# Reading a minibinder interface through its mutants

The target is an HU domain-containing protein from Marinilabiliales.

Target sequence: MSVEYKIVKYASPGVKGGGKYKYYPRITNRKTVKMKELCEHIALMSTFSEGDVMGVLHTFITEIPDLLKDNCSIDLEGLGIFSLHASGEGCDTEEEVTARKITNTKIAFRPSKRLKAEVSGAKFIKSRNIK

Starting minibinder: SRRMIRTLRKYLRMLAPELAHLRRKINDMTAAGADPEDIRRHQLIHDFFAGIYAAFAEELRRRT

Folding the sequences together gives this model.
């Protein structure tokens, strides 16, 4: 179990002439785990059937937009919190602030402390495909 | 919609006994001195689906 990285070269944002180029690690060659494979793994580590896991997860994904639009944050213990964030341009007076001034919305995810702790022990290996 | 209400009820009825079964398995693993890493993985799965249960229950309440 390891995360692959490659080495990339950038001009340093440091002192001109003295910070010409530096080498940095960049994560590469990520594999995508699709829903079916994810559900198989969850079922193996639980008492749930694969089909029931799939049905529950698909239903939850369908519900995320409805909950967020109903002024809810979604707190999944062990994973994190989904929230809708929005902003707009400032106004000179309180009375000028209306819903039409809200011009930028985004879905935010805040990982839990538990999730961050679980991934903090990641091992990194250099990718062979690049070199 | 009626279809979503039926779907939420279906999965709430399924999740409650399955979560109880998973809790019993975790308790049995603990009593048997199973690998702490395996116990932790089962606990994480339980907690995640318990959160989904709560979200479905809230959405059903909002729709009825």
């Amino acid at each position: 179990m390891s995360v692959e990285y490659k080495i990339v070269k950038y001009a340093s944002p440091g002192v001109k002439g003295g910070g010409k180029y530096k080498y940095y690690p960049r994560i590469t060659n990520r594999k995508t785990v699709k829903m079916k494979e994810l559900c198989e793994h969850i079922a193996l580590m639980s008492t749930f059937s694969e089909g029931d896991v799939m049905g529950v997860l698909h239903t939850f994904i369908t519900e995320i937009p409805d909950l967020l639009k109903d002024n809810c944050s979604i707190d999944l213990e062990g994973l994190g919190i989904f929230s809708l964030h929005a902003s707009g341009e400032g106004c000179d007076t309180e009375e000028e602030v209306t819903a039409r001034k809200i011009t930028n919305t985004k879905i935010a995810f805040r990982p839990s402390k538990r999730l961050k702790a679980e991934v903090s022990g990641a091992k990194f290996i250099k990718s062979r495909n690049i070199k | 919609s009626r279809r979503m209400i039926r779907t939420l009820r279906k999965y709430l009825r399924m999740l409650a006994p399955e979560l109880a079964h998973l809790r019993r398995k975790i308790n049995d693993m603990t009593a048997a001195g199973a690998d702490p890493e395996d116990i932790r993985r089962h606990q994480l799965i339980h907690d995640f689906f318990a959160g989904i249960y709560a979200a479905f229950a809230e959405e059903l309440r909002r729709r009825t």

Every structure and effect described here comes from computational prediction, and none from a binding experiment.

## Around the target's 46–48 loop

In the binder's first helix, M14 rests against target D52. What does M14N, which substitutes a shorter, polar side chain, do to the starting design?

Result: Predicted affinity decreases, and the starting design remains the current lead. The mutant cannot be placed reliably on the target, so its contacts are unknown. Methionine may supply nonpolar surface that asparagine lacks.

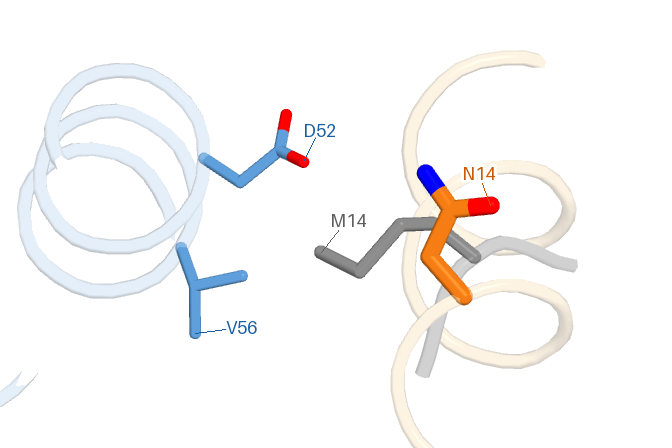
Binder mutation M14N beside target D52 and V56, with the old side chain in gray, the new one in orange and target residues in blue. Here and below, any dashes link polar atoms that lie close in one sampled model; the discussion ignores those that don't recur across predictions.

In the second helix, binder I45 touches I42 on a target helix. How much can I45L matter, when it only moves a branch in the side chain?

Result: Predicted affinity increases greatly, and this mutant becomes the current lead. L45 lies against target M45. Binder M14 and L15 gain contact with target F48, and binder E18 with target S46, while binder L22, K25 and R41 lose contacts. Leucine's shape probably lets the helices seat differently around the loop.

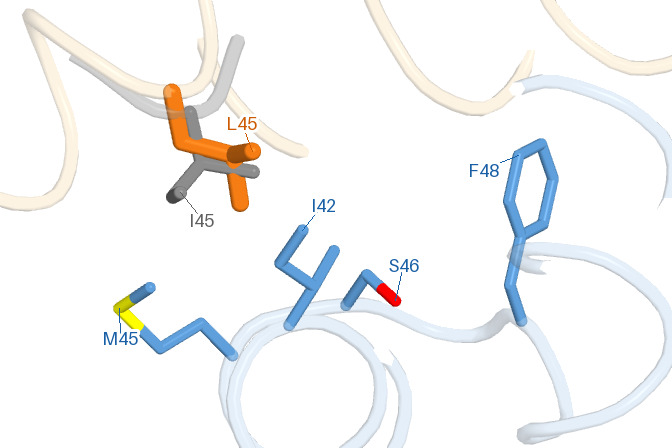
Binder mutation I45L among target I42, M45, S46 and F48.

## Along the target's 52–70 helix and its neighboring loop

Binder Y11 covers target G55, V56 and T59, while binder H21 meets T47 in the target's loop. What happens when Y11Q and H21N exchange both rings for amides?

Result: The pair is predicted to impair binding and is dropped. Q11 touches target V56 and hydrogen-bonds to the backbone of G55. N21 hydrogen-bonds to target T47, but binder E18 loses its bond to that residue's backbone and its contact with target S46. The new bonds may not repay what is lost, though neither mutation can be singled out.

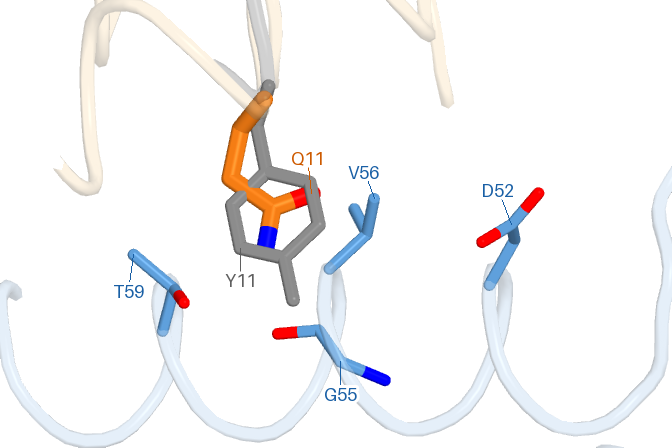
Binder mutation Y11Q facing target D52, G55, V56 and T59.

From the second helix, binder F56 spreads across target V56, T59, F60 and E63. What follows when F56S puts a small hydroxyl-bearing residue there?

Result: Predicted binding is sharply reduced, and the current lead keeps F56. No dependable bound arrangement emerges. Serine probably leaves a hollow over a largely hydrophobic patch that the ring shielded from water.

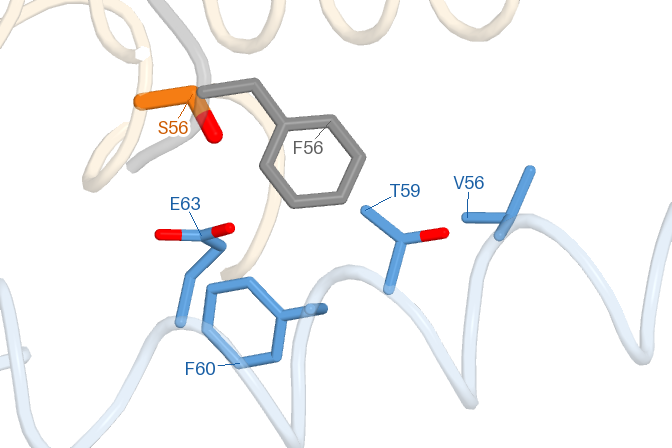
Binder mutation F56S with target V56, T59, F60 and E63.

Binder M14 now reaches both F48 and D52 on the target. How does M14L, a branched hydrophobic replacement, compare?

Result: Predicted binding is essentially unchanged, so M14 stays. Leucine keeps the contact with target F48 and gives up D52. Taken with the asparagine mutant, this suggests that nonpolar character matters more here than touching the aspartate.

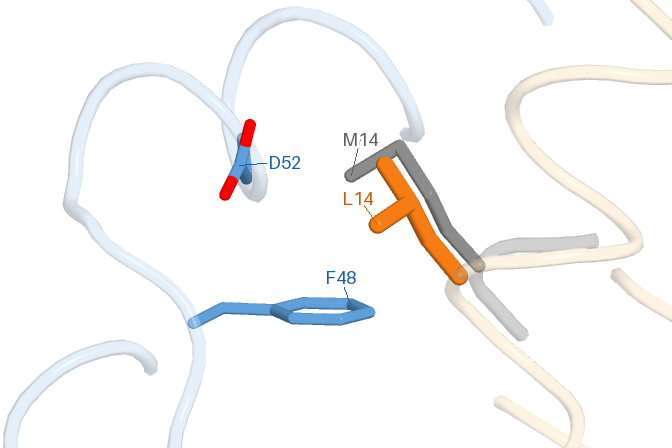
Binder mutation M14L next to target F48 and D52.

Near the start of the first helix, binder M4 only grazes target T62 and E63. What does a positive charge, introduced by M4R, do here?

Result: M4R is predicted to improve binding and joins I45L in the current lead. The arginine forms salt bridges with target E63 and D66. These acids sit about a helical turn apart, and a long cationic side chain appears well suited to spanning them.

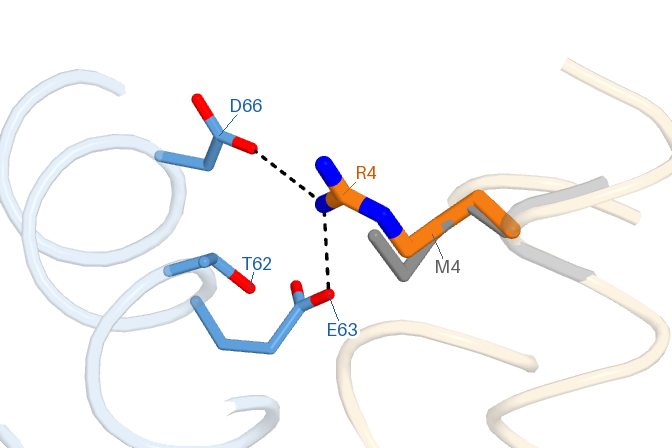
Binder mutation M4R near target T62, E63 and D66.

Binder F56 contacts target T59, F60 and E63. Binder E59 touches target E63 and L67, with its negative charge close to target E63 and D66. What do F56L and E59S do together?

Result: The double mutant is expected to be a stronger binder, and both mutations are carried forward. L56 keeps the ring's partners, while S59 hydrogen-bonds to target E63 and still touches L67. Binder R40 and R63 gain salt bridges to target E118 and E63, respectively. Relief of charge repulsion is a plausible reason, but neither mutation is tested alone.

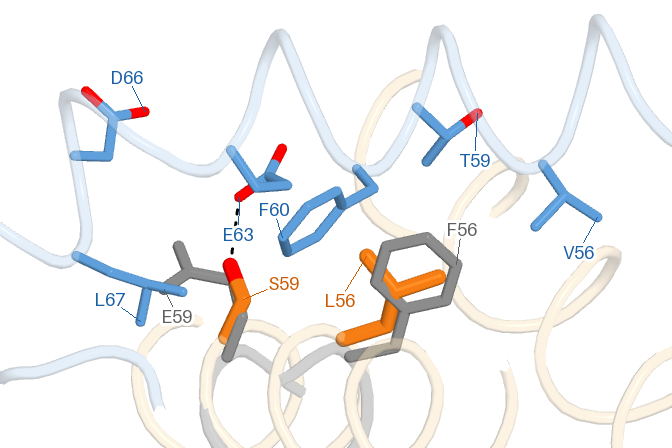
Binder mutations F56L and E59S against target V56, T59, F60, E63, D66 and L67.

## The hydrophobic center and its polar borders

Binder E18 lies along target S46, T47 and F48, hydrogen-bonding to both the backbone and side chain of T47. The binder's own F48 nestles against target L57 and L76. What is the effect of E18D with F48R?

Result: Predicted affinity decreases steeply, and neither mutation is kept. The bound position becomes uncertain. Aspartate may be too short for the loop's hydrogen bonds, and arginine would bring a charge among leucines; either or both could be responsible.

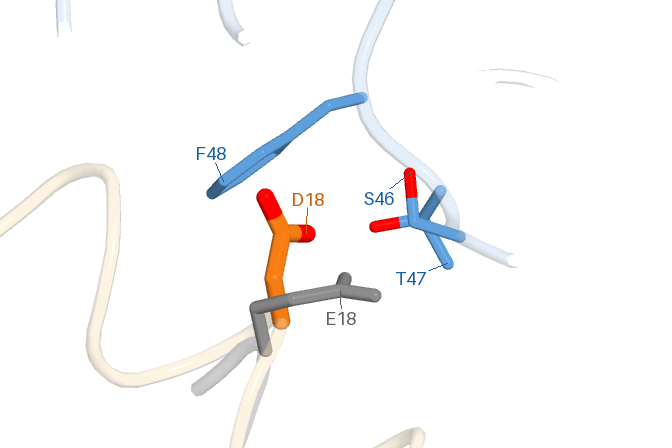
Binder mutation E18D, overlaid on the current lead's pose, with target S46, T47 and F48.

At the end of the second helix, binder R63 forms salt bridges with target E63 and D66. What happens when R63I removes its charge?

Result: The mutation is predicted to be harmless, but without a gain it is not adopted. I63 makes no lasting contact with the target. Binder E58 picks up target L67, and binder L56 loses target F60. These salt bridges seem dispensable, perhaps because binder R4 engages the same acids.

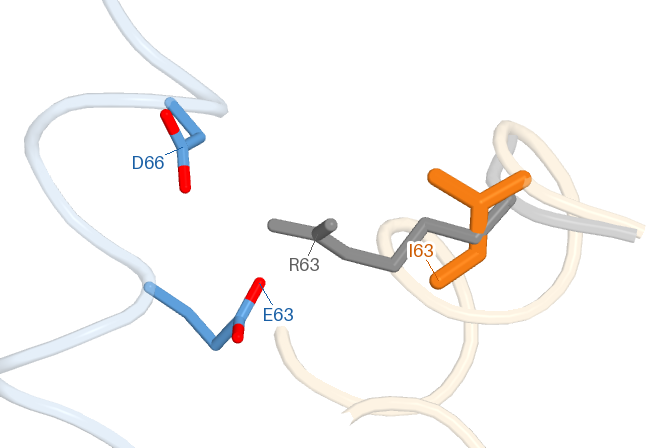
Binder mutation R63I beside target E63 and D66.

Binder Y11 lies over target G55, V56 and T59, and the small binder A55 sits against target F60. How does the interface respond to arginine at both, Y11R and A55R?

Result: This mutant is expected to be a much weaker binder and is set aside. R11 keeps tyrosine's partners and hydrogen-bonds to target T59 and the G55 backbone. R55 touches target F60 and I74 and bonds to the backbone of D75. Meanwhile, binder I52 loses target V56, and binder R62 loses its backbone bond to target D70. A bulky charge beside hydrophobic residues may cost more than the new bonds return, although this pair alone cannot establish that.

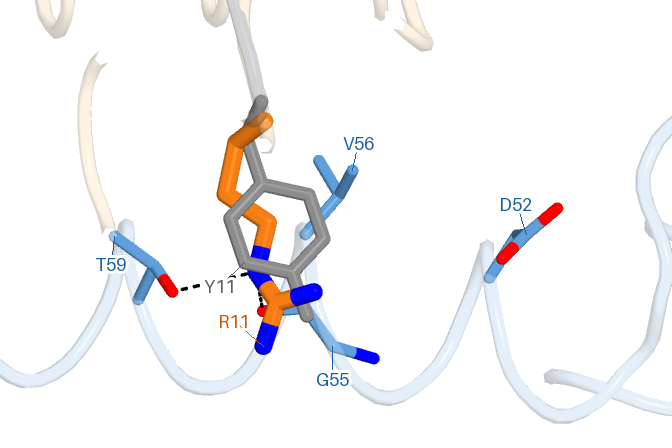
Binder mutation Y11R with target D52, G55, V56 and T59.

Binder S59 hydrogen-bonds to target E63 and touches L67. Does the extra methyl group of S59T make a difference?

Result: Predicted binding is about the same, and serine stays. Threonine touches target E63 without the hydrogen bond or the L67 contact, and some contacts elsewhere also lapse. That hydrogen bond therefore seems unnecessary, and being uncharged may matter more.

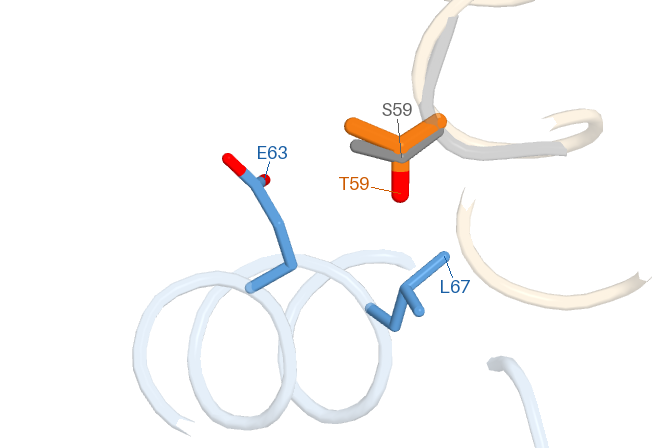
Binder mutation S59T near target E63 and L67.

## The flanks of the interface

Early in the second helix, binder R40 forms a salt bridge with target E118. What if R40H is combined with Y11Q, which removes the binder's ring from target G55, V56 and T59?

Result: Predicted affinity hardly moves, and the current lead stands. H40 hydrogen-bonds to target E118, while Q11 touches target V56 and T59. Tolerance of Y11Q here casts suspicion on H21N in the earlier pairing, though the surrounding design has changed since then.

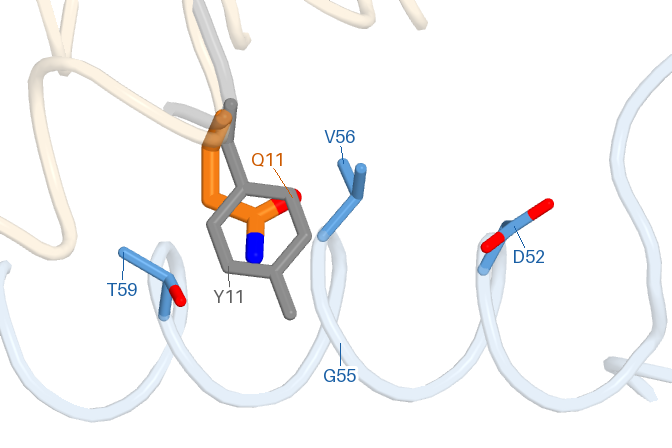
Binder mutation Y11Q alongside target D52, G55, V56 and T59.

And what if R40Y alone replaces the binder arginine paired with target E118 by an aromatic residue?

Result: Predicted binding is effectively unchanged, so R40 is retained. The tyrosine leans on target R114 and E118, and binder R62 loses contact with target C72. Position 40 apparently does not require a positive charge.

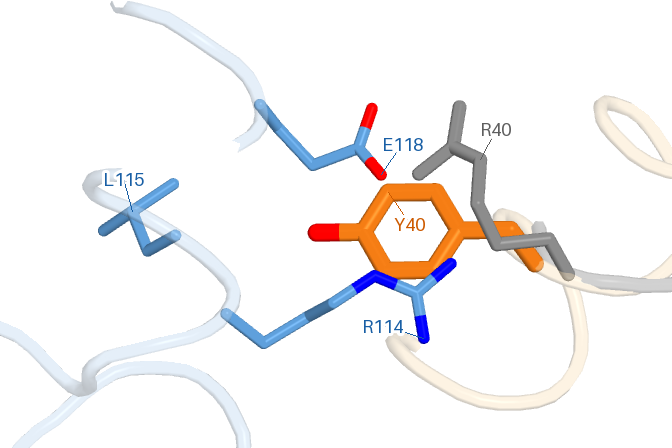
Binder mutation R40Y with target R114, L115 and E118.

Return to binder Y11, over target G55, V56 and T59. What does Y11R do by itself?

Result: It is predicted to be harmless, and the current lead stays as it is. R11 again keeps those partners and hydrogen-bonds to target T59 and the G55 backbone, with no evident benefit. This points to A55R as the source of the earlier large loss, at least when R11 is present.

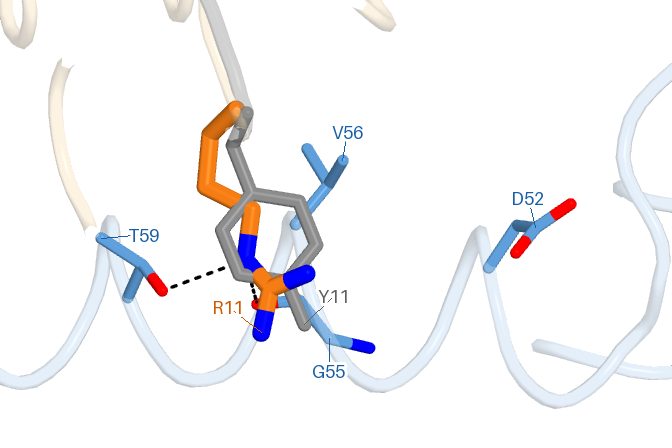
Binder mutation Y11R facing target D52, G55, V56 and T59.

Binder R63 pairs with target E63 and D66. How does R63K, which carries the same charge on a smaller group, compare?

Result: Predicted affinity holds level, and arginine stays. Lysine forms the same salt bridges. Since isoleucine is also tolerated, this position probably contributes little overall.

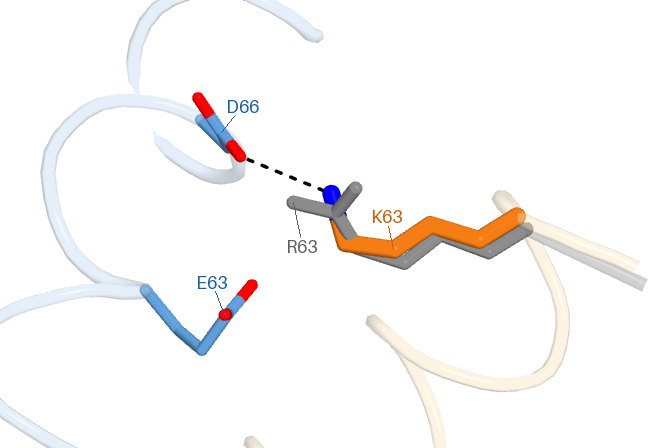
Binder mutation R63K next to target E63 and D66.

Binder G51 only brushes D75 and L76 on a target strand. What comes of adding a methyl there with G51A, together with Y11Q at the binder site over target G55, V56 and T59?

Result: The combination is predicted to be neutral and is not carried forward. A51 meets target L76 as binder F48 loses it, and Q11 touches target V56 and T59. One contact with the strand may simply replace another.

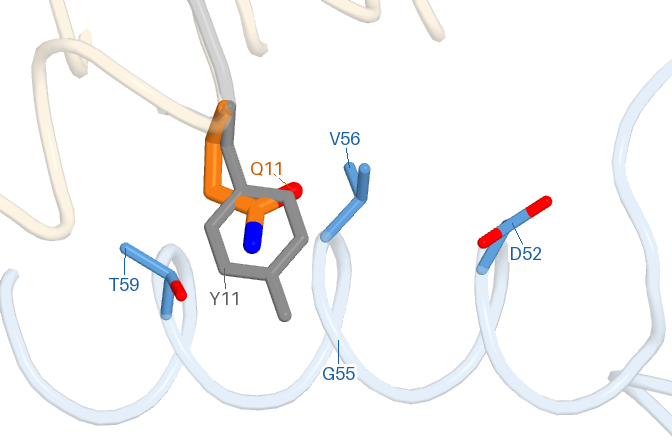
Binder mutation Y11Q near target D52, G55, V56 and T59.

What about a larger ring in place of the binder tyrosine on target G55, V56 and T59, as in Y11W?

Result: The mutant is expected to bind about as well as the current lead, which keeps Y11. Tryptophan retains those partners, reaches target D52 and hydrogen-bonds to target T59. However, binder R4 loses its salt bridge to target D66, and binder I52 loses target V56. The gains and losses may cancel.

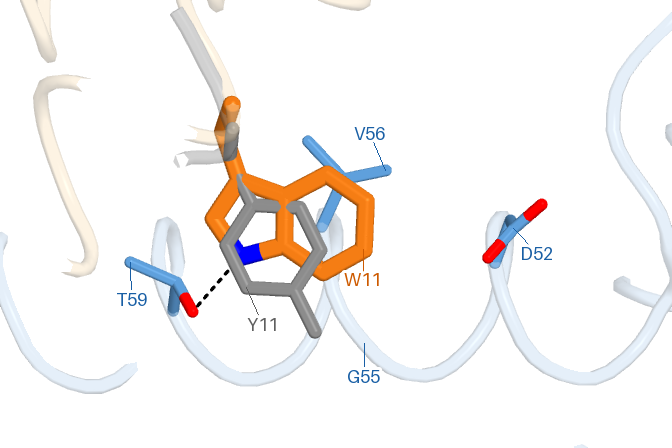
Binder mutation Y11W over target D52, G55, V56 and T59.

## The patches at target M45 and F60

Binder R41 scarcely reaches target M45, while binder H42 rests against it. What happens when R41M and H42F make both more hydrophobic?

Result: Predicted binding is little changed, and neither mutation is adopted. Both new side chains contact target M45, while binder R40 loses its salt bridge to target E118. Extra nonpolar surface here seems to offer no net advantage.

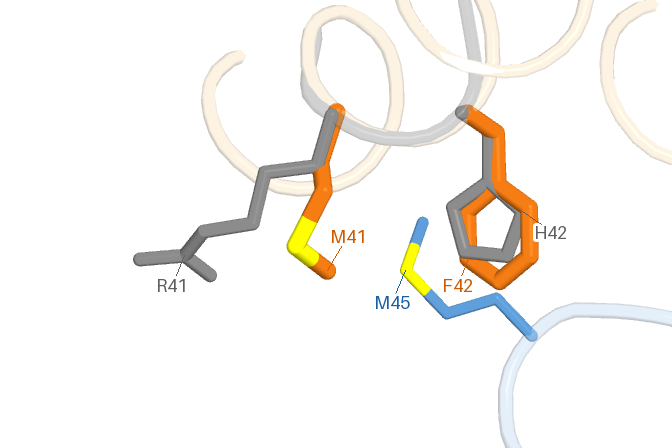
Binder mutations H42F and R41M around target M45.

Binder L45 contacts target I42 and M45, and binder L56 contacts target T59, F60 and E63. What follows from L45M, which is more flexible, together with L56N, which is similar in size but polar?

Result: The pair is predicted to be very harmful, and both leucines stay. No reliable complex is obtained. Asparagine on the hydrophobic patch is a likely cause, echoing F56S, but L45M may contribute too.

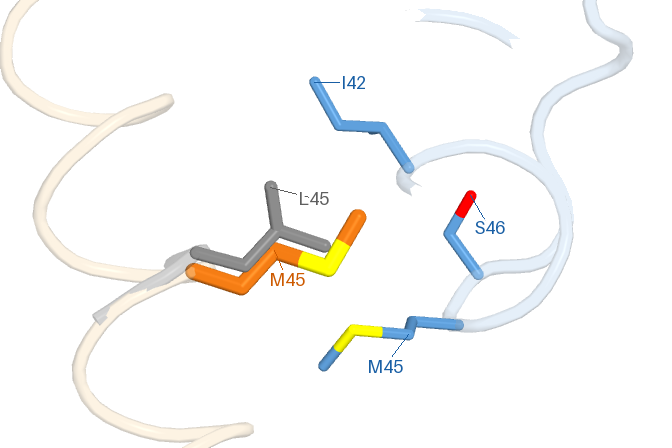
Binder mutation L45M with target I42, M45 and S46.

## What this target wants from a binder

The best design of the series carries I45L, M4R, F56L and E59S. It is expected to be a much stronger binder than the start, and its interface is predicted with confidence.

Final sequence: SRRRIRTLRKYLRMLAPELAHLRRKINDMTAAGADPEDIRRHQLLHDFFAGIYAALAESLRRRT

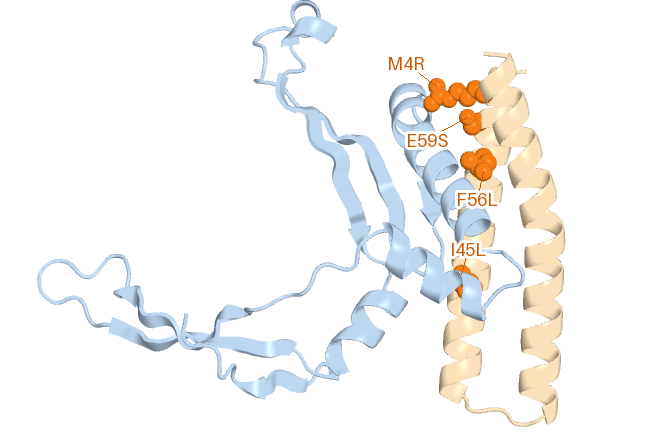
The whole final complex, with the target in pale blue, the binder in pale orange and the side chains that differ from the start as orange spheres.

The predictions favor a closely fitted hydrophobic center: leucine at binder position 45 against target I42 and M45, a sizeable nonpolar residue at binder 56 over target F60, and alanine beside it at 55. Binder F48, F49 and I52 complete this surface, although none is varied alone. Methionine or leucine suits binder 14, next to target F48.

Around that center, they favor arginine at binder 4, facing target E63 and D66, and a small neutral residue at binder 59. Binder E18 and H21 seem worth keeping along the target's loop, though the evidence against replacing them, like that for removing the acid at 59, comes from paired mutations. Binder positions 11, 40 and 63 accept varied side chains with little predicted effect.

The predictions argue against small polar residues at binder 14 or 56, arginine at 55 and possibly 48, and probably an acid facing the target's acidic patch. An added hydrogen bond or salt bridge does not by itself ensure higher predicted affinity.